Client: The target is UDP-N-acetylglucosamine kinase: MSDQEKIMLPEVMVFAGPNGSGKSTITRMAKTVGIYINADDIKKSSLCTDMEAAIKAEELREKALSDKIDFTFETVLSTERNLNLLKRAKENDYFIRGIYVLTASSEINIARVKVREASGGHGVPEDKIRSRYDKALALVPELVQICDILHIYDNSEKPFRIFKKRKDVYYRWENAFWDAEAIEALTGISEYSHYPKA

The starting minibinder is: DDDDEEELEQFFLNNPSEAEQELFLDEIDAKVLRMKKPNGIEFLERMIAKTEEIREKMGGKLEEAFRYVLAFLSHLLHYVTHHL

Co-folded model of the target and the binder:
């Protein structure tokens, strides 16, 4: 295969979802693109504060965008900051691929964060987990509109895909926690196509 | 290319979970959507042929995974042929 058969457009891949949803379960299974930008990795590899690591991660994302290179990053996506980054990427001809990981309830997220904290991990106050869960889910409809491909996984028990966007085609899969009405409320999408493994 | 076929072979040998199958097919989907039409068709035809070859080697193991992957690849080939 020649170089002309390779993908021409730059790609950004985003793993998104509320704190404690288990994004790491999904990131271990997926092949990423380009450089992998993660504030926790930056903090681990250098003697810096959480704030300094977050600023550096933002600088790396902005540089990758301006250089038109492939990159992958993780975000809670509870504010518009990274959503605006993705919009600018789209304006600059990036292919946008998203994987969103959530749970049925912020109470699951709270419980998981408490276990992580008890094991020596970083803690997050309960009220922030609840508010970020709500804010993150509120931004999902806009993420759906931005992405060229988007998968949404419910990780309440084990990873279960409930939604896929592929260009202008949408698919859904219901489970015990996410019925058709709930998926429509989450995504803003009401018309779905038949998926080959239906 | 040879790297893609090798990746496909390792994917099946690793006894992939349902989520791993979905994520692997997402990778293929993204790659195809970024290719020019003739390249996408050629790529998918090679991947289908290789999947059938691996299926024969595995002698009936992982049949549900093979059916899913083949159904997906066939659907994607149809899409590229008729919608791009």
């Amino acid at each position: 295969m020649s170089d002309q058969e390779k993908i021409m457009l730059p790609e950004v891949m985003v793993f998104a979802g509320p704190n404690g949803s288990g994004k790491s379960t999904i990131t271990r299974m997926a092949k990423t693109v380009g450089i992998y930008i993660n504030a926790d990795d930056i903090k681990k590899s250098s003697l810096c504060t959480d704030m300094e690591a977050a600023i550096k991660a933002e600088e790396l994302r902005e540089k990758a965008l301006s250089d038109k290179i492939d990159f992958t990053f993780e975000t809670v996506l509870s504010t518009e900051r990274n959503l605006n980054l993705l919009k600018r990427a789209k304006e600059n001809d990036y292919f946008i691929r998203g994987i969103y990981v959530l749970t049925a309830s912020s109470e699951i997220n709270i419980a998981r964060v408490k276990v992580r904290e008890a094991s020596g991990g970083h803690g997050v106050p309960e009220d922030k987990i609840r508010s970020r869960y709500d804010k993150a889910l509120a931004l999902v409809p806009e993420l759906v509109q931005i992405c060229d491909i988007l998968h949404i996984y419910d990780n309440s028990e084990k990873p279960f895909r409930i939604f896929k966007k592929r260009k202008d085609v949408y698919y859904r899969w219901e489970n015990a926690f996410w019925d058709a009405e709930a998926i429509e409320a989450l995504t803003g999408i009401s018309e779905y196509s038949h998926y080959p493994k239906a | 290319d040879d790297d893609d076929e090798e990746e496909l072979e390792q994917f099946f040998l690793n006894n992939p979970s349902e989520a791993e199958q979905e994520l692997f097919l997402d990778e293929i989907d993204a790659k195809v959507l970024r290719m020019k039409k003739p390249n996408g068709i050629e790529f998918l035809e090679r991947m289908i042929a290789k999947t059938e070859e691996i299926r024969e080697k595995m002698g009936g193991k992982l049949e549900e995974a093979f059916r899913y992957v083949l159904a997906f690849l066939s659907h994607l080939l149809h899409y590229v042929t008729h919608h791009l």

Consultant: All structures and binding effects here are computed estimates that still need testing by experiment.

Client: The first candidate is E27I. Binder Glu27 lies against target Lys31 and forms a salt bridge with it. Does the variant hold the target more tightly?

Consultant: Seemingly not; its predicted grip loosens. The model finds no reliable placement for the binder, so there are no new contacts to read. Isoleucine branches close to the backbone and may suit this helix poorly, besides removing the charge. The starting design remains the running best.

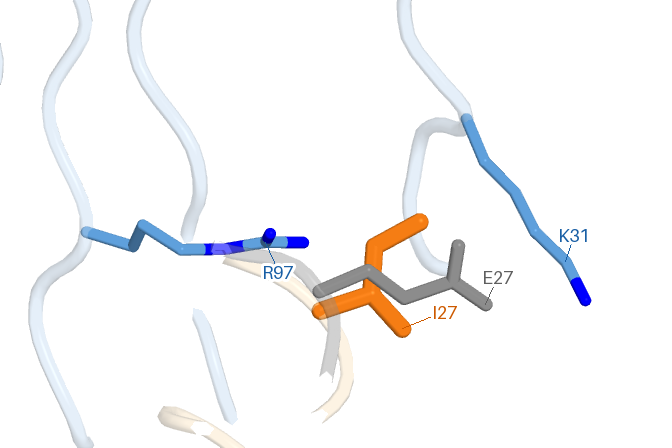
E27I, with the old side chain in gray, the new one in orange, and target Lys31 and Arg97 in blue. Each close-up shows one of several predicted models, with close polar atoms joined by dashes; only those that persist from model to model count as bonds in the text.

Client: Binder Asp1, at the chain's tip, has no lasting contact with the target. Briefly: D1S and binding?

Consultant: It improves predicted binding, and Ser1 is kept. Serine has no steady partner either, and binder Tyr68 loses contact with target Tyr195, so the contacts don't explain the gain.

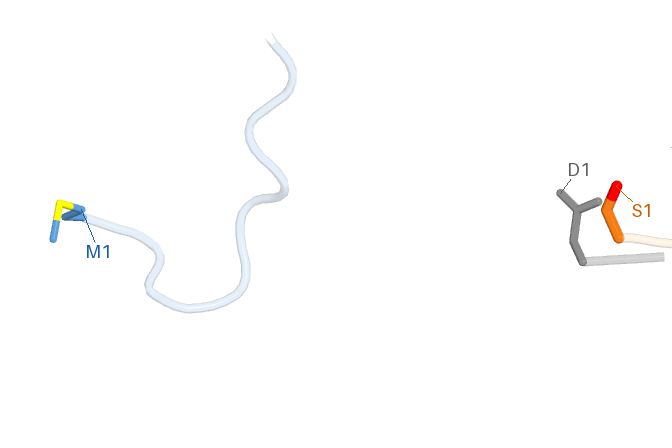
D1S, shown with target Met1.

Client: Next come D26Q and V32Y. Binder Asp26 forms a salt bridge with target Arg97, and touches and hydrogen-bonds to target His151. Binder Val32 has no steady partner. Does this candidate gain or lose affinity?

Consultant: It gains predicted affinity and becomes the running best. Gln26 gives up the salt bridge but hydrogen-bonds to both target His151 and Tyr153, while Tyr32 grazes target Arg166. Glutamine's longer reach may suit these strand residues, though neither substitution can be credited alone.

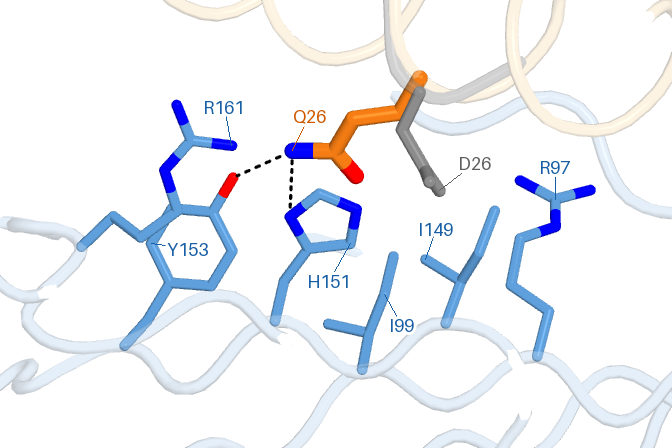
D26Q among target residues including Arg97, His151 and Tyr153.

Client: Binder Glu27 now rests against target Lys31 without a salt bridge. What does E27D do to affinity?

Consultant: It raises the computed affinity, so Asp27 is carried forward. It still touches target Lys31 and adds a salt bridge to target Arg97, while binder Leu23 gains contact with target Ile99 and Tyr153. The shorter acid may let the helix settle better against the target's strands.

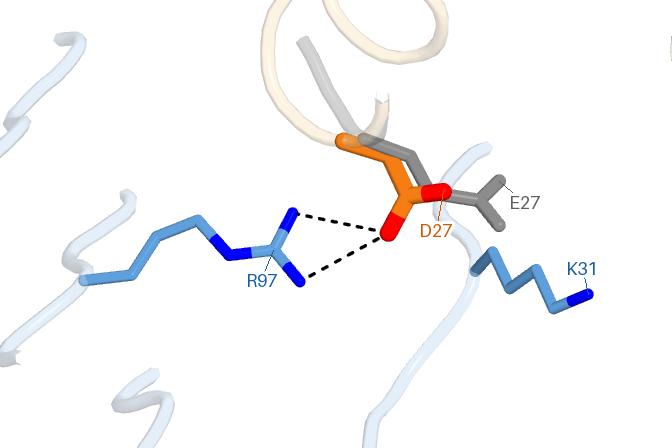
E27D beside target Lys31 and Arg97.

Client: Now D29E with Y32V. Binder Asp29 touches target Ile149 and Arg166, pairing with the arginine's charge, and Tyr32 only brushes that arginine. Is this a stronger binder than the running best, or a weaker one?

Consultant: A stronger one, as modelled, and both substitutions stay. Glu29 keeps those contacts and adds a salt bridge to target Lys164, while the restored Val32 has no steady contact. Binder His75 and Leu76 also engage target Arg166. The longer acid plausibly spans both positive residues better, but its effect isn't isolated.

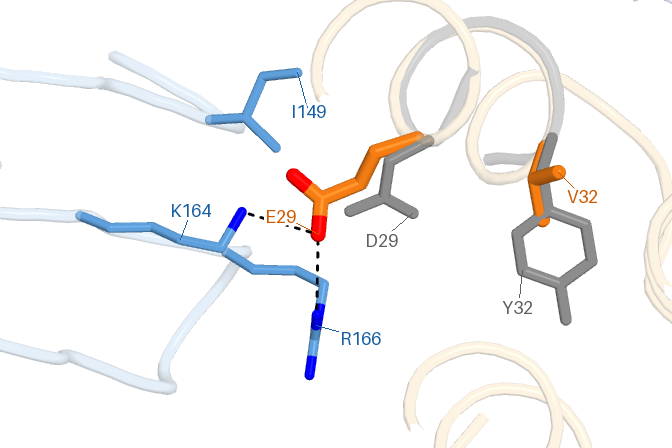
D29E and Y32V with target Ile149, Lys164 and Arg166.

Client: Binder Glu29 thus bridges target Lys164 and Arg166. Binder Arg46 pairs with target Asp3 and sits near the like charge of target Lys6. Is E29V with R46K likely to strengthen binding?

Consultant: No, it probably weakens it greatly, and neither is kept. The predicted binder adopts a different pose, with Val29 just brushing target Ala111 and Arg112, and Lys46 lacking a steady partner. Losing Glu29's salt bridges may release the helix, though R46K could contribute.

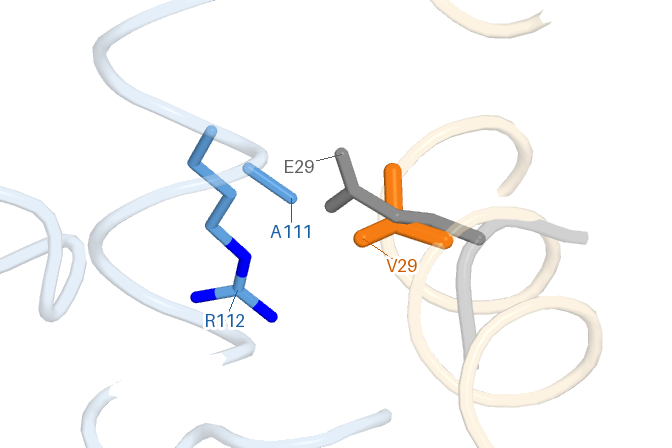
E29V with target Ala111 and Arg112, in an overlay of the two designs.

Client: Binder Leu33 sits against target Phe95 and Arg166. Does the L33A variant hold on more tightly?

Consultant: Seemingly not; its modelled grip loosens sharply, so Leu33 stays. Ala33 still meets target Phe95 but no longer reaches Arg166. A methyl group probably can't fill the space between the aromatic ring and the arginine's side chain.

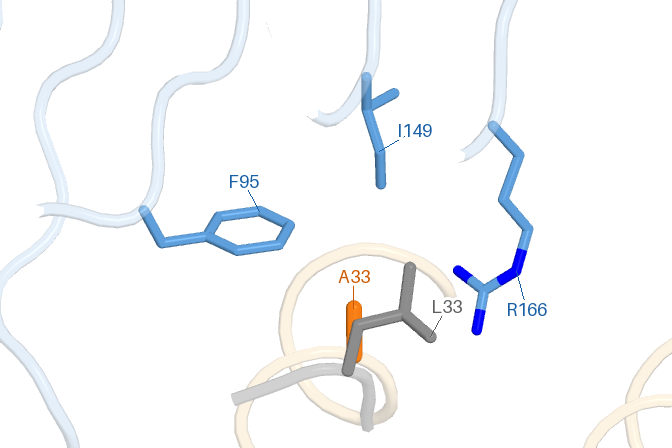
L33A with target Phe95, Ile149 and Arg166.

Client: Binder Lys31 lies near the target's own Lys31, a like charge. Binder Glu42 pairs with target Lys6 and is close to the negative target Asp3. Briefly: K31W plus E42D, and binding?

Consultant: They impair predicted binding and are dropped. Trp31 rests on target Met8, while Asp42 has no lasting contact. Removing the like-charge pairings apparently doesn't repay the lost salt bridge or the added bulk, and this pair can't separate those costs.

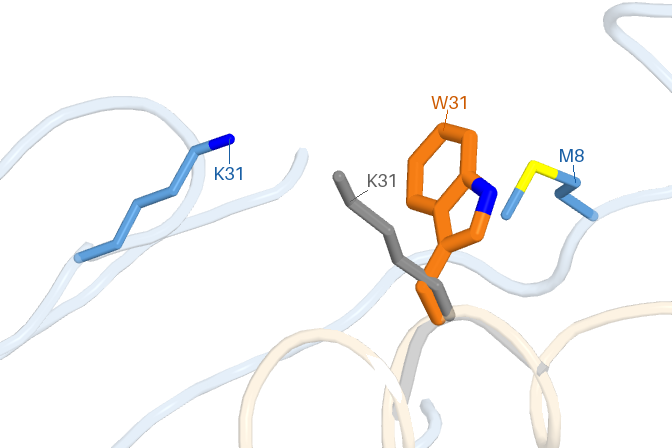
Binder K31W with target Met8 and Lys31.

Client: Another candidate combines E22D and E42L. Binder Glu22 hydrogen-bonds to target Tyr153 and touches it and Arg161; Glu42 has its bridge to target Lys6. Tell me whether affinity is gained or lost.

Consultant: Neither; predicted affinity is about unchanged, and the running best stands. Asp22 trades target Tyr153 for a salt bridge with target Arg161, and Leu42 has no steady partner. Glu42's bridge therefore looks dispensable, unless the new pairing compensates for it.

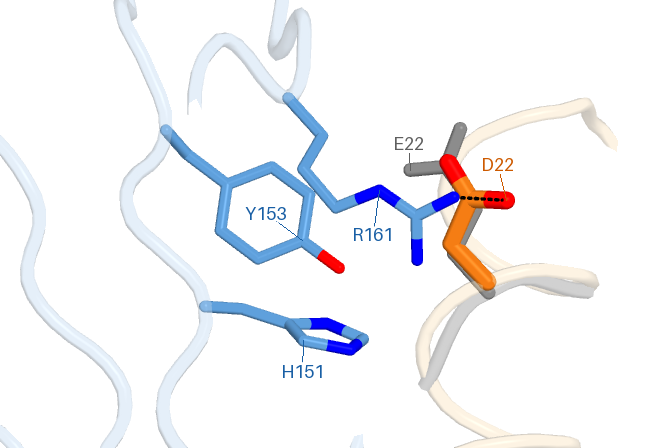
E22D with target His151, Tyr153 and Arg161.

Client: Binder Asp27 pairs with target Arg97, and binder Ala71 skims target Pro196, Lys197 and Ala198. What do D27R and A71L do to affinity?

Consultant: They leave the computed affinity about where it is, and aren't adopted. Arg27 lies against target Lys31 despite the like charge, and Leu71 meets target Pro196. That packing, or a new salt bridge from binder Glu22 to target Arg161, may offset losing the acid.

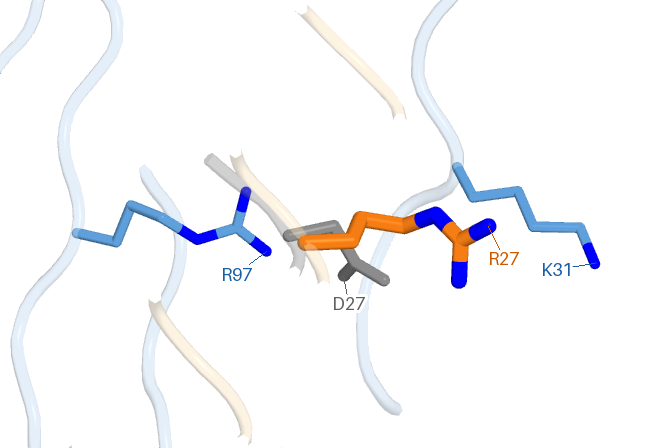
D27R beside target Lys31 and Arg97.

Client: D27L and E42F replace the binder acids that pair with target Arg97 and Lys6, respectively. Which describes this candidate: stronger than the running best, or weaker?

Consultant: Weaker, by prediction, so both acids stay. Leu27 touches target Lys31, and Phe42 finds no stable contact. Giving up both salt bridges may cost more than the interface can absorb, though each substitution's share is unknown.

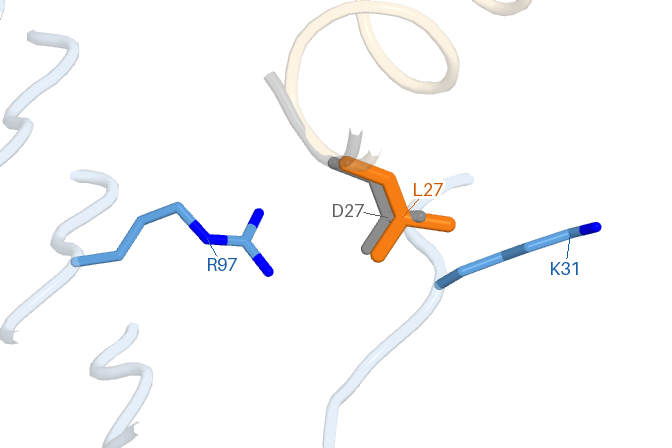
D27L beside target Lys31 and Arg97.

Client: Binder Arg34 forms salt bridges with target Glu11 and Asp70, hydrogen-bonds to the target backbone at Met8 and Leu9, and lies against target Ile7 and Phe95. Binder Arg46 pairs with target Asp3. Is R34E with R46G likely to strengthen binding?

Consultant: No, it is expected to weaken it severely, and both are discarded. No dependable bound arrangement emerges. Glu34 would presumably be repelled by the target's acids, while Gly46 removes a charge pair and could destabilize its helix.

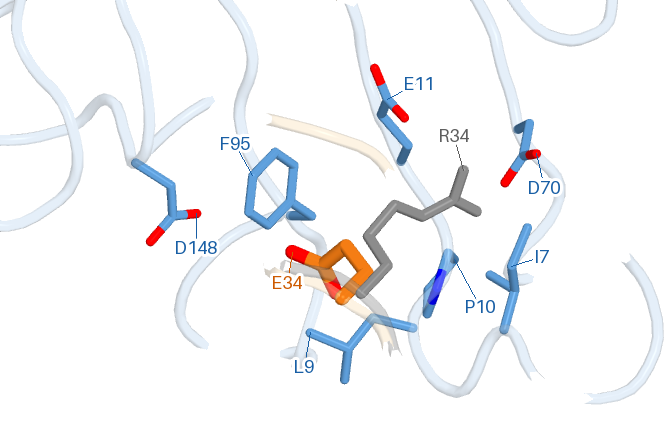
R34E overlaid on the running best's pose, with target residues including Leu9, Glu11, Asp70 and Phe95.

Client: R34H alone replaces that same partner of target Glu11 and Asp70. Does this variant grip more tightly?

Consultant: Seemingly not; its predicted grip is far looser, and Arg34 is retained. His34 makes no steady contact, and the binder shifts. This isolates the arginine's importance: shorter, mostly neutral histidine probably can't reproduce its reach, charge and hydrogen bonding.

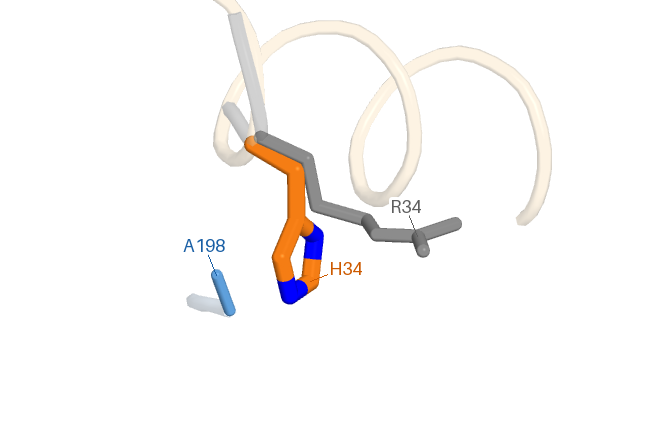
R34H with target Ala198, in an overlay of the two designs.

Client: Binder Ala30 nestles against target Phe95 and Arg97. Briefly: A30M and binding?

Consultant: It impairs modelled binding badly, so Ala30 stays. Met30 touches the same residues plus target Glu11. Extra contact needn't mean a better fit: methionine may crowd a close approach between the proteins, beside one of binder Arg34's partners.

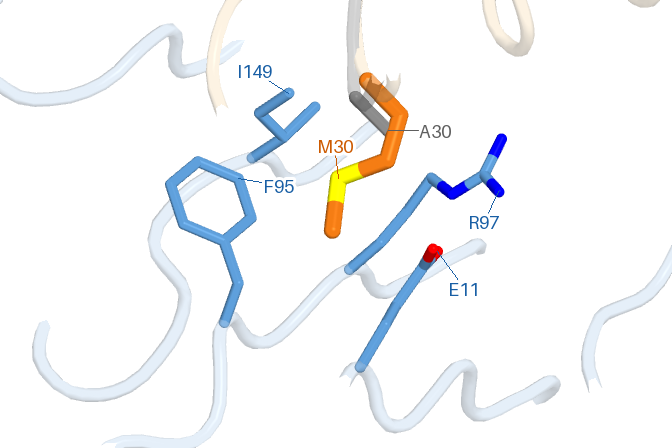
A30M with target Glu11, Phe95, Arg97 and Ile149.

Client: Binder Gln26 now lies against target Arg97, Ile99, Ile149 and His151 and hydrogen-bonds to the backbone of target Gly98. Binder Asp27 pairs with that arginine. Does Q26S with D27W gain or lose affinity?

Consultant: Neither; computed affinity is much the same, and the running best holds. Ser26 hydrogen-bonds to target Arg97, and Trp27 leans on target Lys31. These contacts may make up for those lost, again suggesting that Asp27's salt bridge is replaceable.

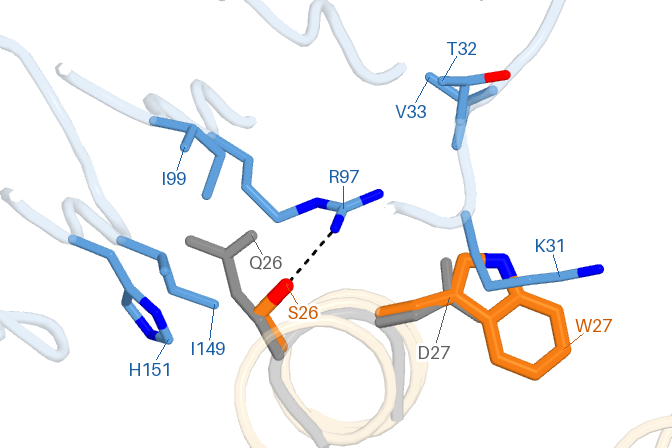
Q26S and D27W among target residues including Lys31, Arg97, Ile99 and His151.

Client: Binder Glu29 touches target Ile149 and bridges target Lys164 and Arg166. Is E29L by itself likely to strengthen binding?

Consultant: No, the prediction is much weaker binding, and Glu29 stays. The binder can't be placed with confidence. Together with the valine candidate, this suggests that hydrophobic bulk cannot replace a negative charge here.

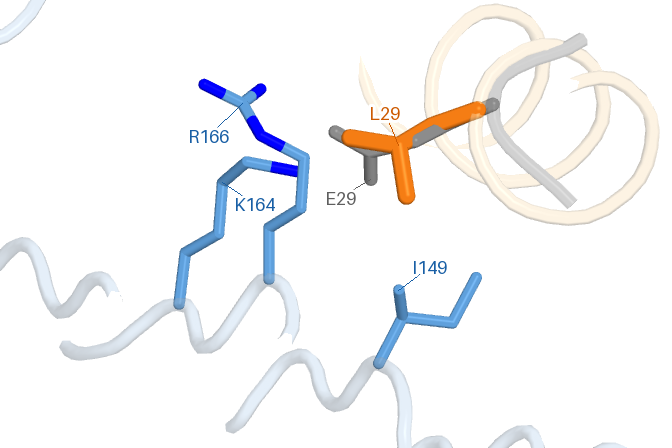
E29L overlaid on the running best's pose, with target Ile149, Lys164 and Arg166.

Client: Binder Leu23 sits among target Ile26, Met29, Ala30, Ile99 and Tyr153. Does the L23Q variant hold on more tightly?

Consultant: Seemingly not; its computed grip loosens, so Leu23 is kept. Of those target residues, Gln23 retains only Met29 and Ala30. A polar amide probably suits this hydrophobic pocket poorly.

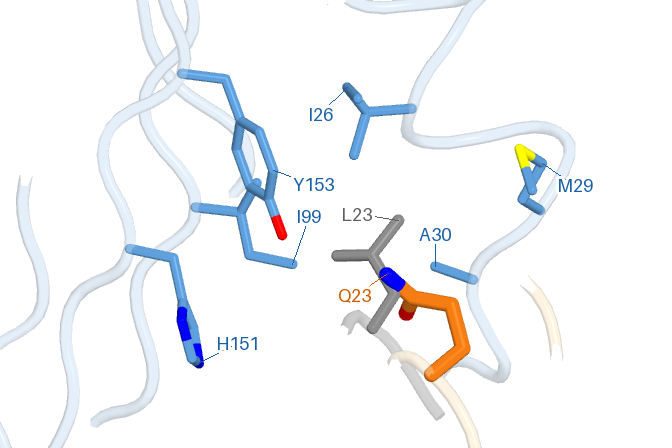
L23Q among target residues including Ile26, Met29, Ala30, Ile99 and Tyr153.

Client: Which design comes out best overall?

Consultant: The one carrying D1S, D26Q, E27D and D29E. It is predicted to bind far better than the start, with a confidently modelled interface.

Its sequence is: SDDDEEELEQFFLNNPSEAEQELFLQDIEAKVLRMKKPNGIEFLERMIAKTEEIREKMGGKLEEAFRYVLAFLSHLLHYVTHHL

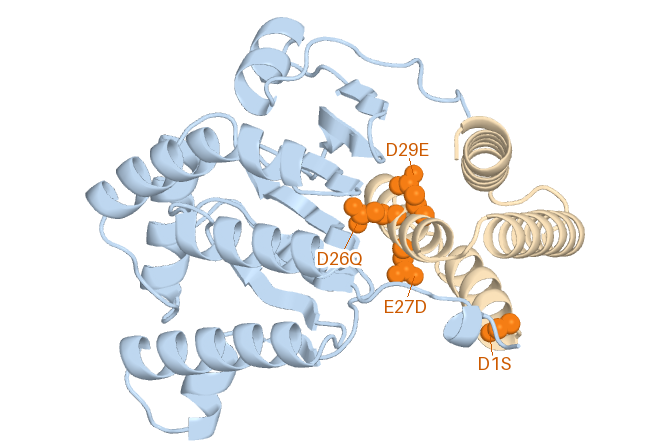
The final complex, with the target in pale blue, the binder in pale orange, and side chains that differ from the start as orange spheres.

Client: What does this target want from a binder?

Consultant: The predictions favor an interface carried mainly by the binder's second helix, with oppositely charged anchors. Binder position 34 wants arginine, reaching target Glu11, Asp70 and the nearby backbone. Position 29 wants an acid, probably glutamate, for target Lys164 and Arg166. Packing favors leucine at 23 in the hydrophobic pocket, leucine at 33 against target Phe95 and Arg166, and a small alanine at 30.

Binder positions 26 and 27 are more adaptable. Glutamine and aspartate serve well, and aspartate outranks glutamate at 27, but some paired alternatives fare similarly. Serine is favored over aspartate at position 1 for unclear reasons.

The predictions argue against replacing Arg34, making position 29 hydrophobic, enlarging Ala30, trimming Leu33, making Leu23 polar or putting isoleucine at 27.